Side-chain swaps in an antibody Fv modelled against a DUF2442 domain-containing protein

The target is a DUF2442 domain-containing protein from Sphingomonadaceae.

Target sequence: MIVPLDHTICDVRFERRSLCVELGDGRLLCAPLEWFPILNAAKAGQLDGFEIAGDGLSISWPDLGETVSSDFLLARRTGSEKML

Starting Fv, with heavy (HC) and light (LC) chains each numbered sequentially: VH: DVQLVESGGGLVQPGGSRKLSCSASGFTFSRYRMHWVRQAPEKGLEWVAYIARGSLPIYYADTVKGRFTISRDDPKNTLFLQMTSLRSEDTAMYYCVREPEASGRDGQIFWGQGTTLTVSS VL: DIVMTQATSSVPVTPGESVSISCRSSKSPVFDDGDSQLYWFLQRPGQSPQLLIYRASNRASGVPDRFSGSGSGTAFTLTISRLEAEDVGVYYCMQMTWRSLTFGAGTKLELK

In silico complex, binder last:
Amino acid sequence: MIVPLDHTICDVRFERRSLCVELGDGRLLCAPLEWFPILNAAKAGQLDGFEIAGDGLSISWPDLGETVSSDFLLARRTGSEKML
Amino acid sequence: DVQLVESGGGLVQPGGSRKLSCSASGFTFSRYRMHWVRQAPEKGLEWVAYIARGSLPIYYADTVKGRFTISRDDPKNTLFLQMTSLRSEDTAMYYCVREPEASGRDGQIFWGQGTTLTVSS
Amino acid sequence: DIVMTQATSSVPVTPGESVSISCRSSKSPVFDDGDSQLYWFLQRPGQSPQLLIYRASNRASGVPDRFSGSGSGTAFTLTISRLEAEDVGVYYCMQMTWRSLTFGAGTKLELK
């Protein structure tokens, strides 16, 4: 069975100073927080204040003024891509 | 104080429907991933359903797919499990379970006291 | 799907002794290559499960230091030193990765 490409963000976790997301097609993408200076400087409680957009294609931190899209993560991934 | 209080169980006939509720207090409910986990009498723990913050994504165990619906009402700090087409094997204590936040730094997982569903004719 | 196996279903115990409970996973329960997402719970008779250990080796708040968790990869151990009578019940290991929770079948500690 072929799994269709689906760039929607299903889940967000933080691991080893990286932003890690699960996409709707089952891919896991992790990017170092170092790439996002505002997130890198934030405390854990501030990082937990994210919202996934209604279309599922971006994550925003309203209190920090930061937004990260799934397409940005896919275009700049460091090789931390896995199938779940 | 963190509290999770389940309700809505009781006796239901096979093929029937029931909606369970879990009332949350003592924390910012909307920030937490939530689960339902059940335990049949004298049996182990079985994961049932998951709902992320913001209500999507949602995942179900294969044993309940198509019959159960998990949902949340964040303004009312309430988690729900709508159950239909109930079977005798759905008889269990149902627990509401809270995951840690995405940063995971405190690691705490909290369980409610449970509510008993009995599916019997 | 990660299958959690607790090979021993019951262990008779005597207060004061040390006891170890094993848990194995079918693959390493990590989100990425970080900490093992392996949790230990105690369910005393008539009660809901109580968290003892999170991420393989960290004691939850309020849990006595006689409880310790260890292991990595796919093999994990809960050790109870100087066991007390109130430590009897069923011990479950659980993995928590991206899509679901998976539990071991449980290991019951019973007074001998």

All structures and outcomes described here come from computational prediction, and none has been measured.

Round 1 tests LC Asp33Glu in CDR-L1, where the aspartate's backbone hydrogen-bonds to target Arg16. The swap is predicted to be tolerated, and the starting design remains the current lead. Glutamate only grazes Arg16, which suggests that the original bond contributes little.

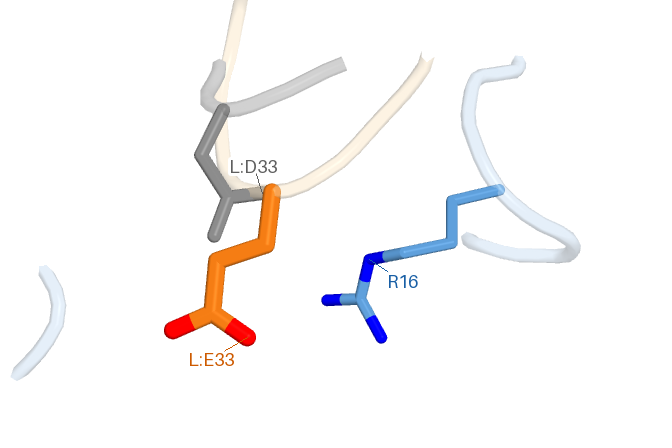
LC Asp33Glu beside target Arg16, with the old side chain in gray, the new one in orange and the target in blue. These views use one predicted model apiece and draw its polar contacts as dashes; the text follows the consensus of the predictions, so the two can differ.

Round 2 combines HC Arg33Gly + Ser103Asp. Arg33, in CDR-H1, forms a salt bridge with target Asp11, hydrogen-bonds to the Val12 backbone and lies against the like-charged Arg13. Ser103, in CDR-H3, rests on target Ala44 and hydrogen-bonds to Asp48 through both backbone and side chain. The modelled interface deteriorates sharply, and the pair is dropped. The variant cannot be placed reliably on the target. Losing the salt bridge and setting an acid beside Asp48 are both plausible causes, but their effects cannot be separated.

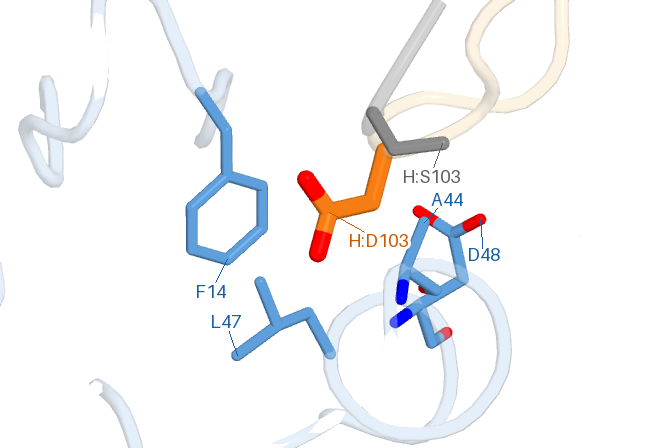
HC Ser103Asp, overlaid on the earlier design's pose, with target Phe14, Ala44, Leu47 and Asp48.

In round 3, HC Tyr50His replaces a CDR-H2 residue that just brushes target Asp11. The variant scores level with the current lead, and tyrosine stays. Histidine makes no persistent target contact, so this position appears to bear little load in this design.

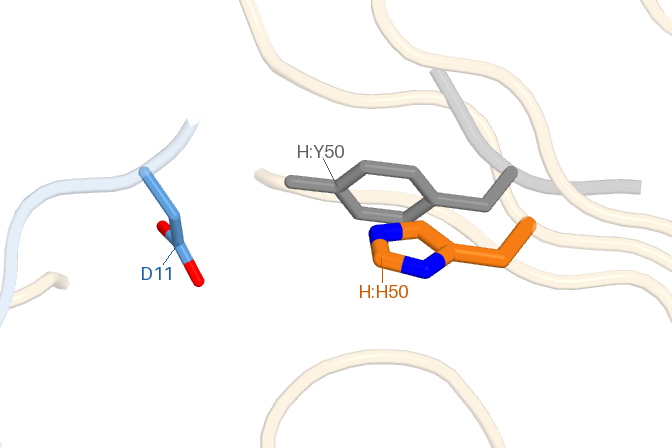
HC Tyr50His near target Asp11.

Round 4 introduces HC Ser103Leu at the serine that meets target Ala44 and Asp48. The swap is predicted to be severely damaging and is not kept. No dependable binding arrangement emerges. Leucine is bulkier and lacks the hydroxyl that bonds to Asp48, so the site probably needs a small hydrogen-bond donor, which the earlier aspartate also fails to supply.

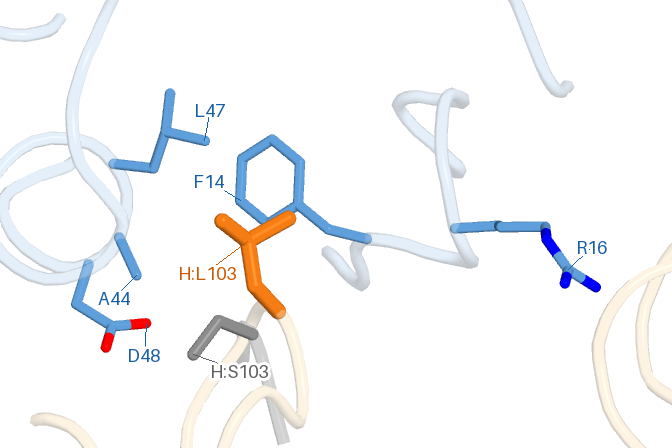
HC Ser103Leu with target Phe14, Arg16, Ala44, Leu47 and Asp48.

Round 5 makes the neighbouring swap HC Ala102Ser. The alanine sits against target Phe14 and Phe50, and its backbone hydrogen-bonds to Asp48 and to the Phe14 backbone. The modelled interface improves, and this variant becomes the current lead. Serine retains those contacts and adds a hydrogen bond to the target's Val12 backbone. Its hydroxyl likely satisfies a polar group on that strand while adding little bulk.

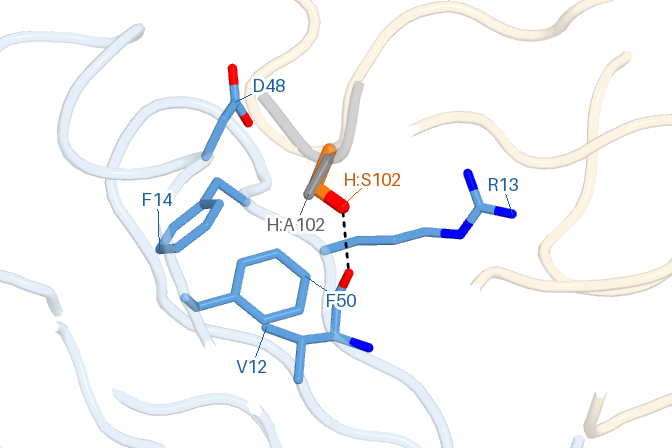
HC Ala102Ser among target Val12, Arg13, Phe14, Asp48 and Phe50.

Round 6 pairs HC Arg53Tyr + LC Asp35Tyr. Arg53, in CDR-H2, hydrogen-bonds to the backbone of target Asp48 and Phe50 and leans on Phe50, whereas LC Asp35 has no lasting target contact in the current lead. The variant scores far below that lead and is discarded. Its position on the target is uncertain. The arginine is the likelier loss, given its contacts, although the LC tyrosine could also interfere.

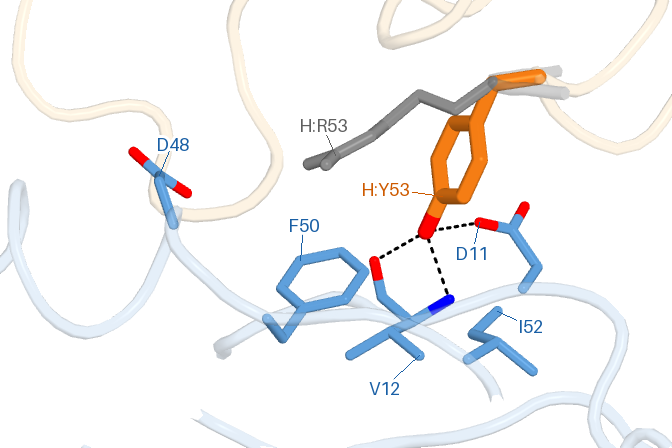
HC Arg53Tyr with target Asp11, Val12, Asp48, Phe50 and Ile52.

Round 7 tries HC Glu101Leu in CDR-H3, where glutamate presses against target Asp48 despite their shared negative charge. The swap is predicted to diminish binding and is set aside. Leucine still contacts Asp48, and HC Arg31 gains a bond to the target's Gly45 backbone. However, HC Ser102 shifts against target Arg13, loses its bonds to Val12 and Asp48, and bonds differently to Phe14. This disturbance of the loop may outweigh any relief of charge repulsion.

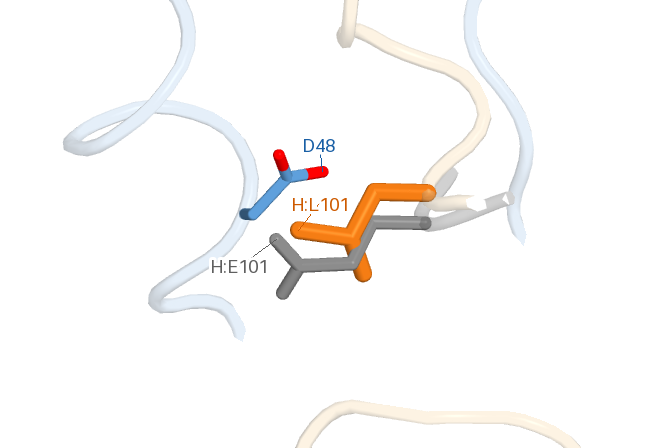
HC Glu101Leu next to target Asp48.

In round 8, HC Arg53Val alone replaces the arginine that bonds to the backbone of target Asp48 and Phe50. Predicted binding falls steeply, so arginine is retained. The model finds no convincing placement for the variant. A short, nonpolar valine can neither reach as far nor donate side-chain hydrogen bonds, which probably accounts for the loss.

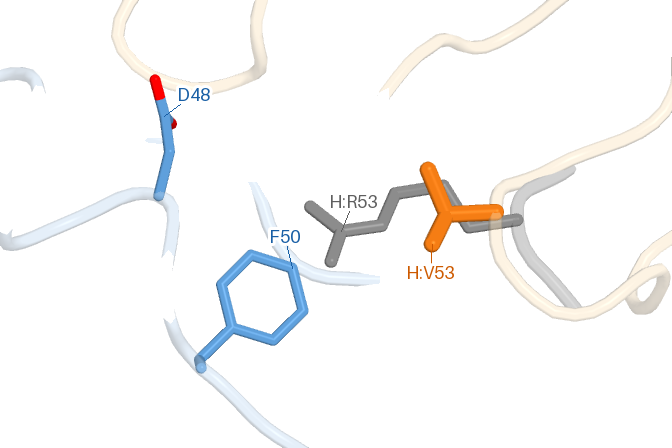
HC Arg53Val with target Asp48 and Phe50.

Round 9 offers a polar side chain, HC Arg53Gln, for the same contacts with target Asp48 and Phe50. This swap is also predicted to be highly damaging, and the current lead stands. The complex again lacks a trustworthy pose. Glutamine can donate hydrogen bonds but is shorter and neutral, so arginine's reach, charge and broad guanidinium group may be what suit these backbone carbonyls.

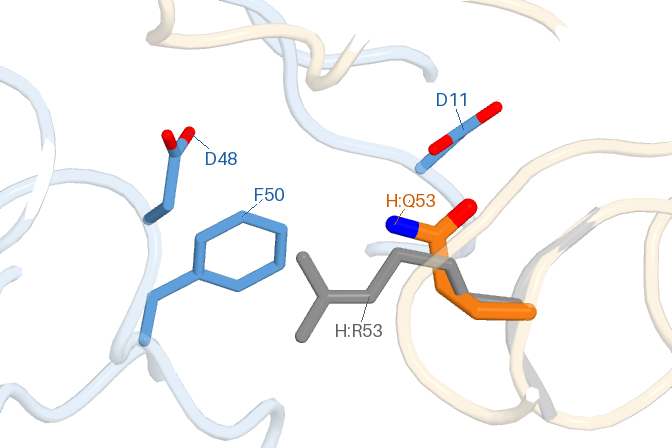
HC Arg53Gln, superposed on the earlier design's pose, with target Asp11, Asp48 and Phe50.

Round 10 returns to the glutamate lying against target Asp48, with HC Glu101Pro. The change is predicted to be advantageous and joins HC Ser102 in the current lead. Proline makes only glancing contact with Asp48, and Ser102 loses its packing on target Phe14 while keeping its hydrogen bonds. Leucine removed the charge without benefit, so proline may help by also holding CDR-H3 in a suitable shape.

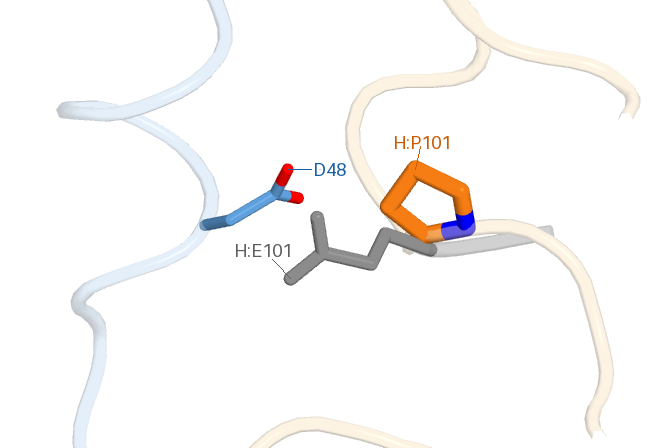
HC Glu101Pro beside target Asp48.

Round 11 examines LC Trp98Gly in CDR-L3. The tryptophan spreads across target Asp11, Arg13, Cys20, Glu22, Leu28 and Leu84. The variant scores well below the current lead and is abandoned. Glycine scarcely reaches Asp11 and Arg13. LC Phe31 also loses target Arg13, and LC Asp32 loses Cys30 and Lys82, although LC Asp33 gains a salt bridge with Arg16. The indole appears both to cover this surface and to support the contacts of CDR-L1.

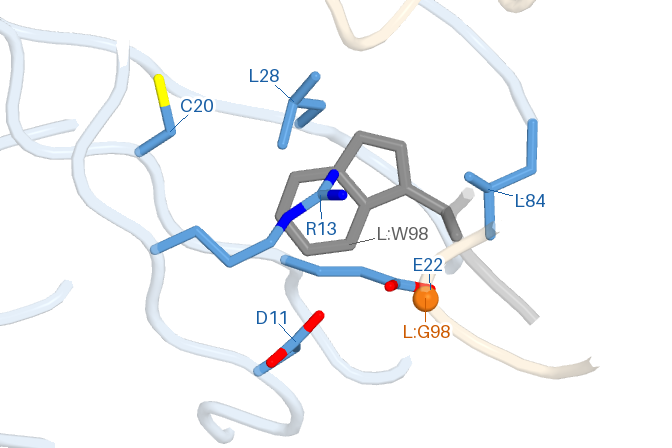
LC Trp98Gly with target Asp11, Arg13, Cys20, Glu22, Leu28 and Leu84.

Round 12 puts a smaller aromatic ring on that same broad patch, with LC Trp98Phe. The modelled interface deteriorates greatly, and tryptophan is kept. Phenylalanine contacts target Asp11, Arg13, Glu22 and Leu28 but misses Cys20 and Leu84. HC Tyr50 gains a hydrogen bond to target Asp11, while LC Asp33 and Asp35 lose their respective links to Lys82 and Glu15. The full span of the indole seems to be needed.

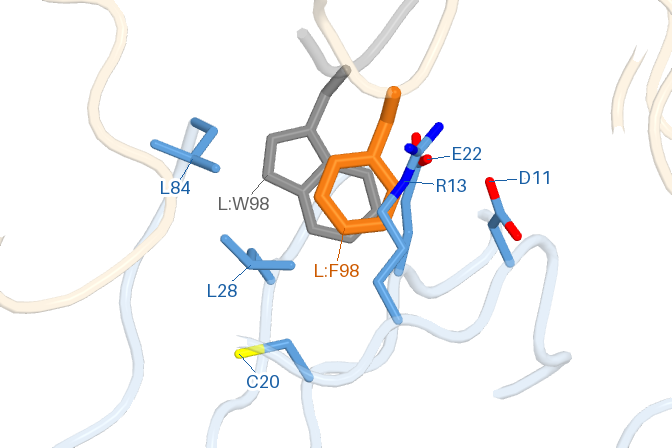
LC Trp98Phe with target Asp11, Arg13, Cys20, Glu22, Leu28 and Leu84.

In round 13, HC Pro101Gly removes the proline that lightly touches target Asp48. The swap is predicted to diminish binding, so proline stays. Glycine touches Asp48 just as lightly, and the contacts do not explain the difference. Its greater flexibility fits the idea that proline helps by restraining the loop.

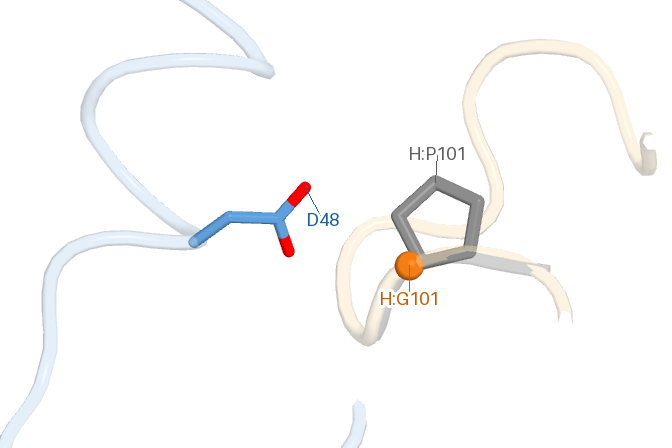
HC Pro101Gly near target Asp48.

Round 14 combines HC Pro57Arg + LC Asp32Ser. Pro57, in CDR-H2, rests on target Cys10. Asp32, in CDR-L1, contacts target Cys30, forms a salt bridge with Lys82 and hydrogen-bonds through its backbone to Glu15. The pair is predicted to boost binding, and both swaps enter the current lead. Arg57 lies along target Cys10, Glu22 and Gly24, forms a salt bridge with Glu22 and bonds to the backbone of Leu23 and Gly24. Nearby, HC Tyr50 gains a hydrogen bond to target Asp11, and HC Leu56 settles against Cys10 and Ile52. LC Ser32 keeps only the Glu15 bond, while LC Asp33 loses Lys82 and LC Asp35 loses Glu15. The arginine's fit to this acidic patch is a plausible source of the gain, but neither swap is tested alone.

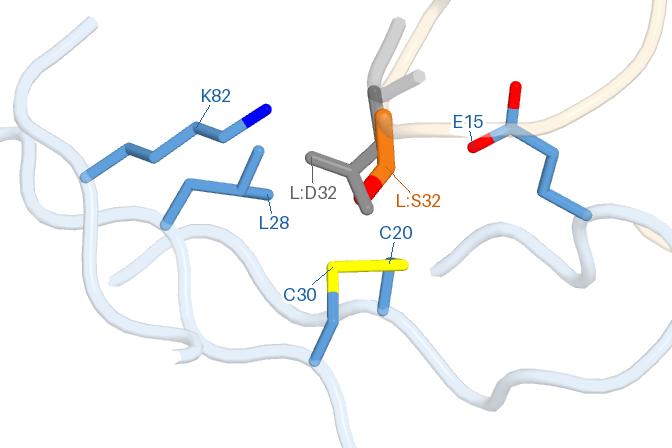
LC Asp32Ser with target Glu15, Cys20, Leu28, Cys30 and Lys82.

Round 15 tests HC Gln108Glu, at a CDR-H3 position with no sustained target contact. The swap is predicted to be tolerated without a gain, leaving the current lead unchanged. Glutamate also stays clear of the target, where its charge presumably matters little.

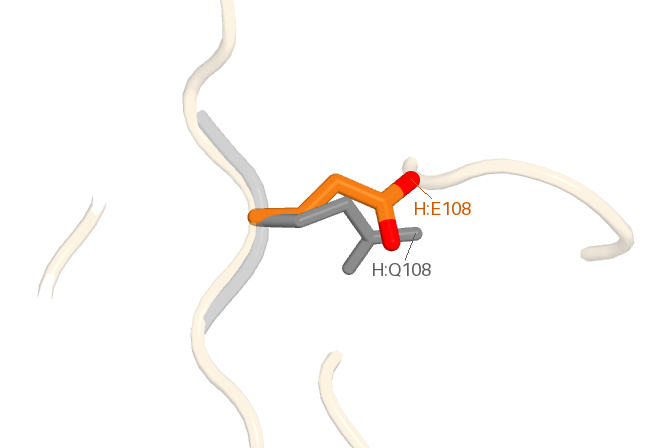
HC Gln108Glu, with no target residue close enough to be drawn.

The best design overall is the round 14 variant, carrying HC Pro57Arg + Glu101Pro + Ala102Ser + LC Asp32Ser. It scores far above the starting design, and its interface is predicted with confidence.

Final sequences: VH: DVQLVESGGGLVQPGGSRKLSCSASGFTFSRYRMHWVRQAPEKGLEWVAYIARGSLRIYYADTVKGRFTISRDDPKNTLFLQMTSLRSEDTAMYYCVREPPSSGRDGQIFWGQGTTLTVSS VL: DIVMTQATSSVPVTPGESVSISCRSSKSPVFSDGDSQLYWFLQRPGQSPQLLIYRASNRASGVPDRFSGSGSGTAFTLTISRLEAEDVGVYYCMQMTWRSLTFGAGTKLELK

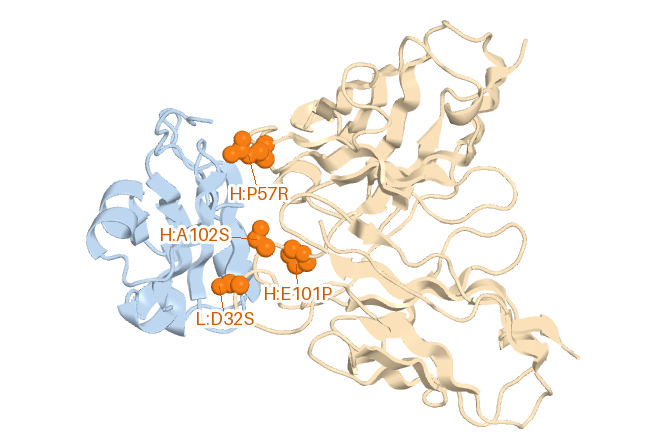
The whole final complex, with the target in pale blue, the binder in pale orange and side chains that differ from the start as orange spheres.

Against this target, the predictions favor a large indole at LC 98 over the surface around target Cys20, Leu28 and Leu84, and arginine at HC 53 to engage the backbone of target Asp48 and Phe50. In CDR-H3 they favor a rigid proline at HC 101 followed by small, polar serines at 102 and 103, bonding to target Val12, Phe14 and Asp48. Arginine at HC 57, facing target Glu22, is favored together with serine at LC 32. The salt bridges from HC Arg33 to target Asp11 and from HC Glu99 to target Arg13 persist in the final model, although their individual value is untested.

The predictions argue against smaller residues at LC 98, shorter neutral ones at HC 53, leucine or glycine at HC 101, and bulk or probably negative charge at HC 103. The swaps tried at LC 33, HC 50 and HC 108 make little modelled difference.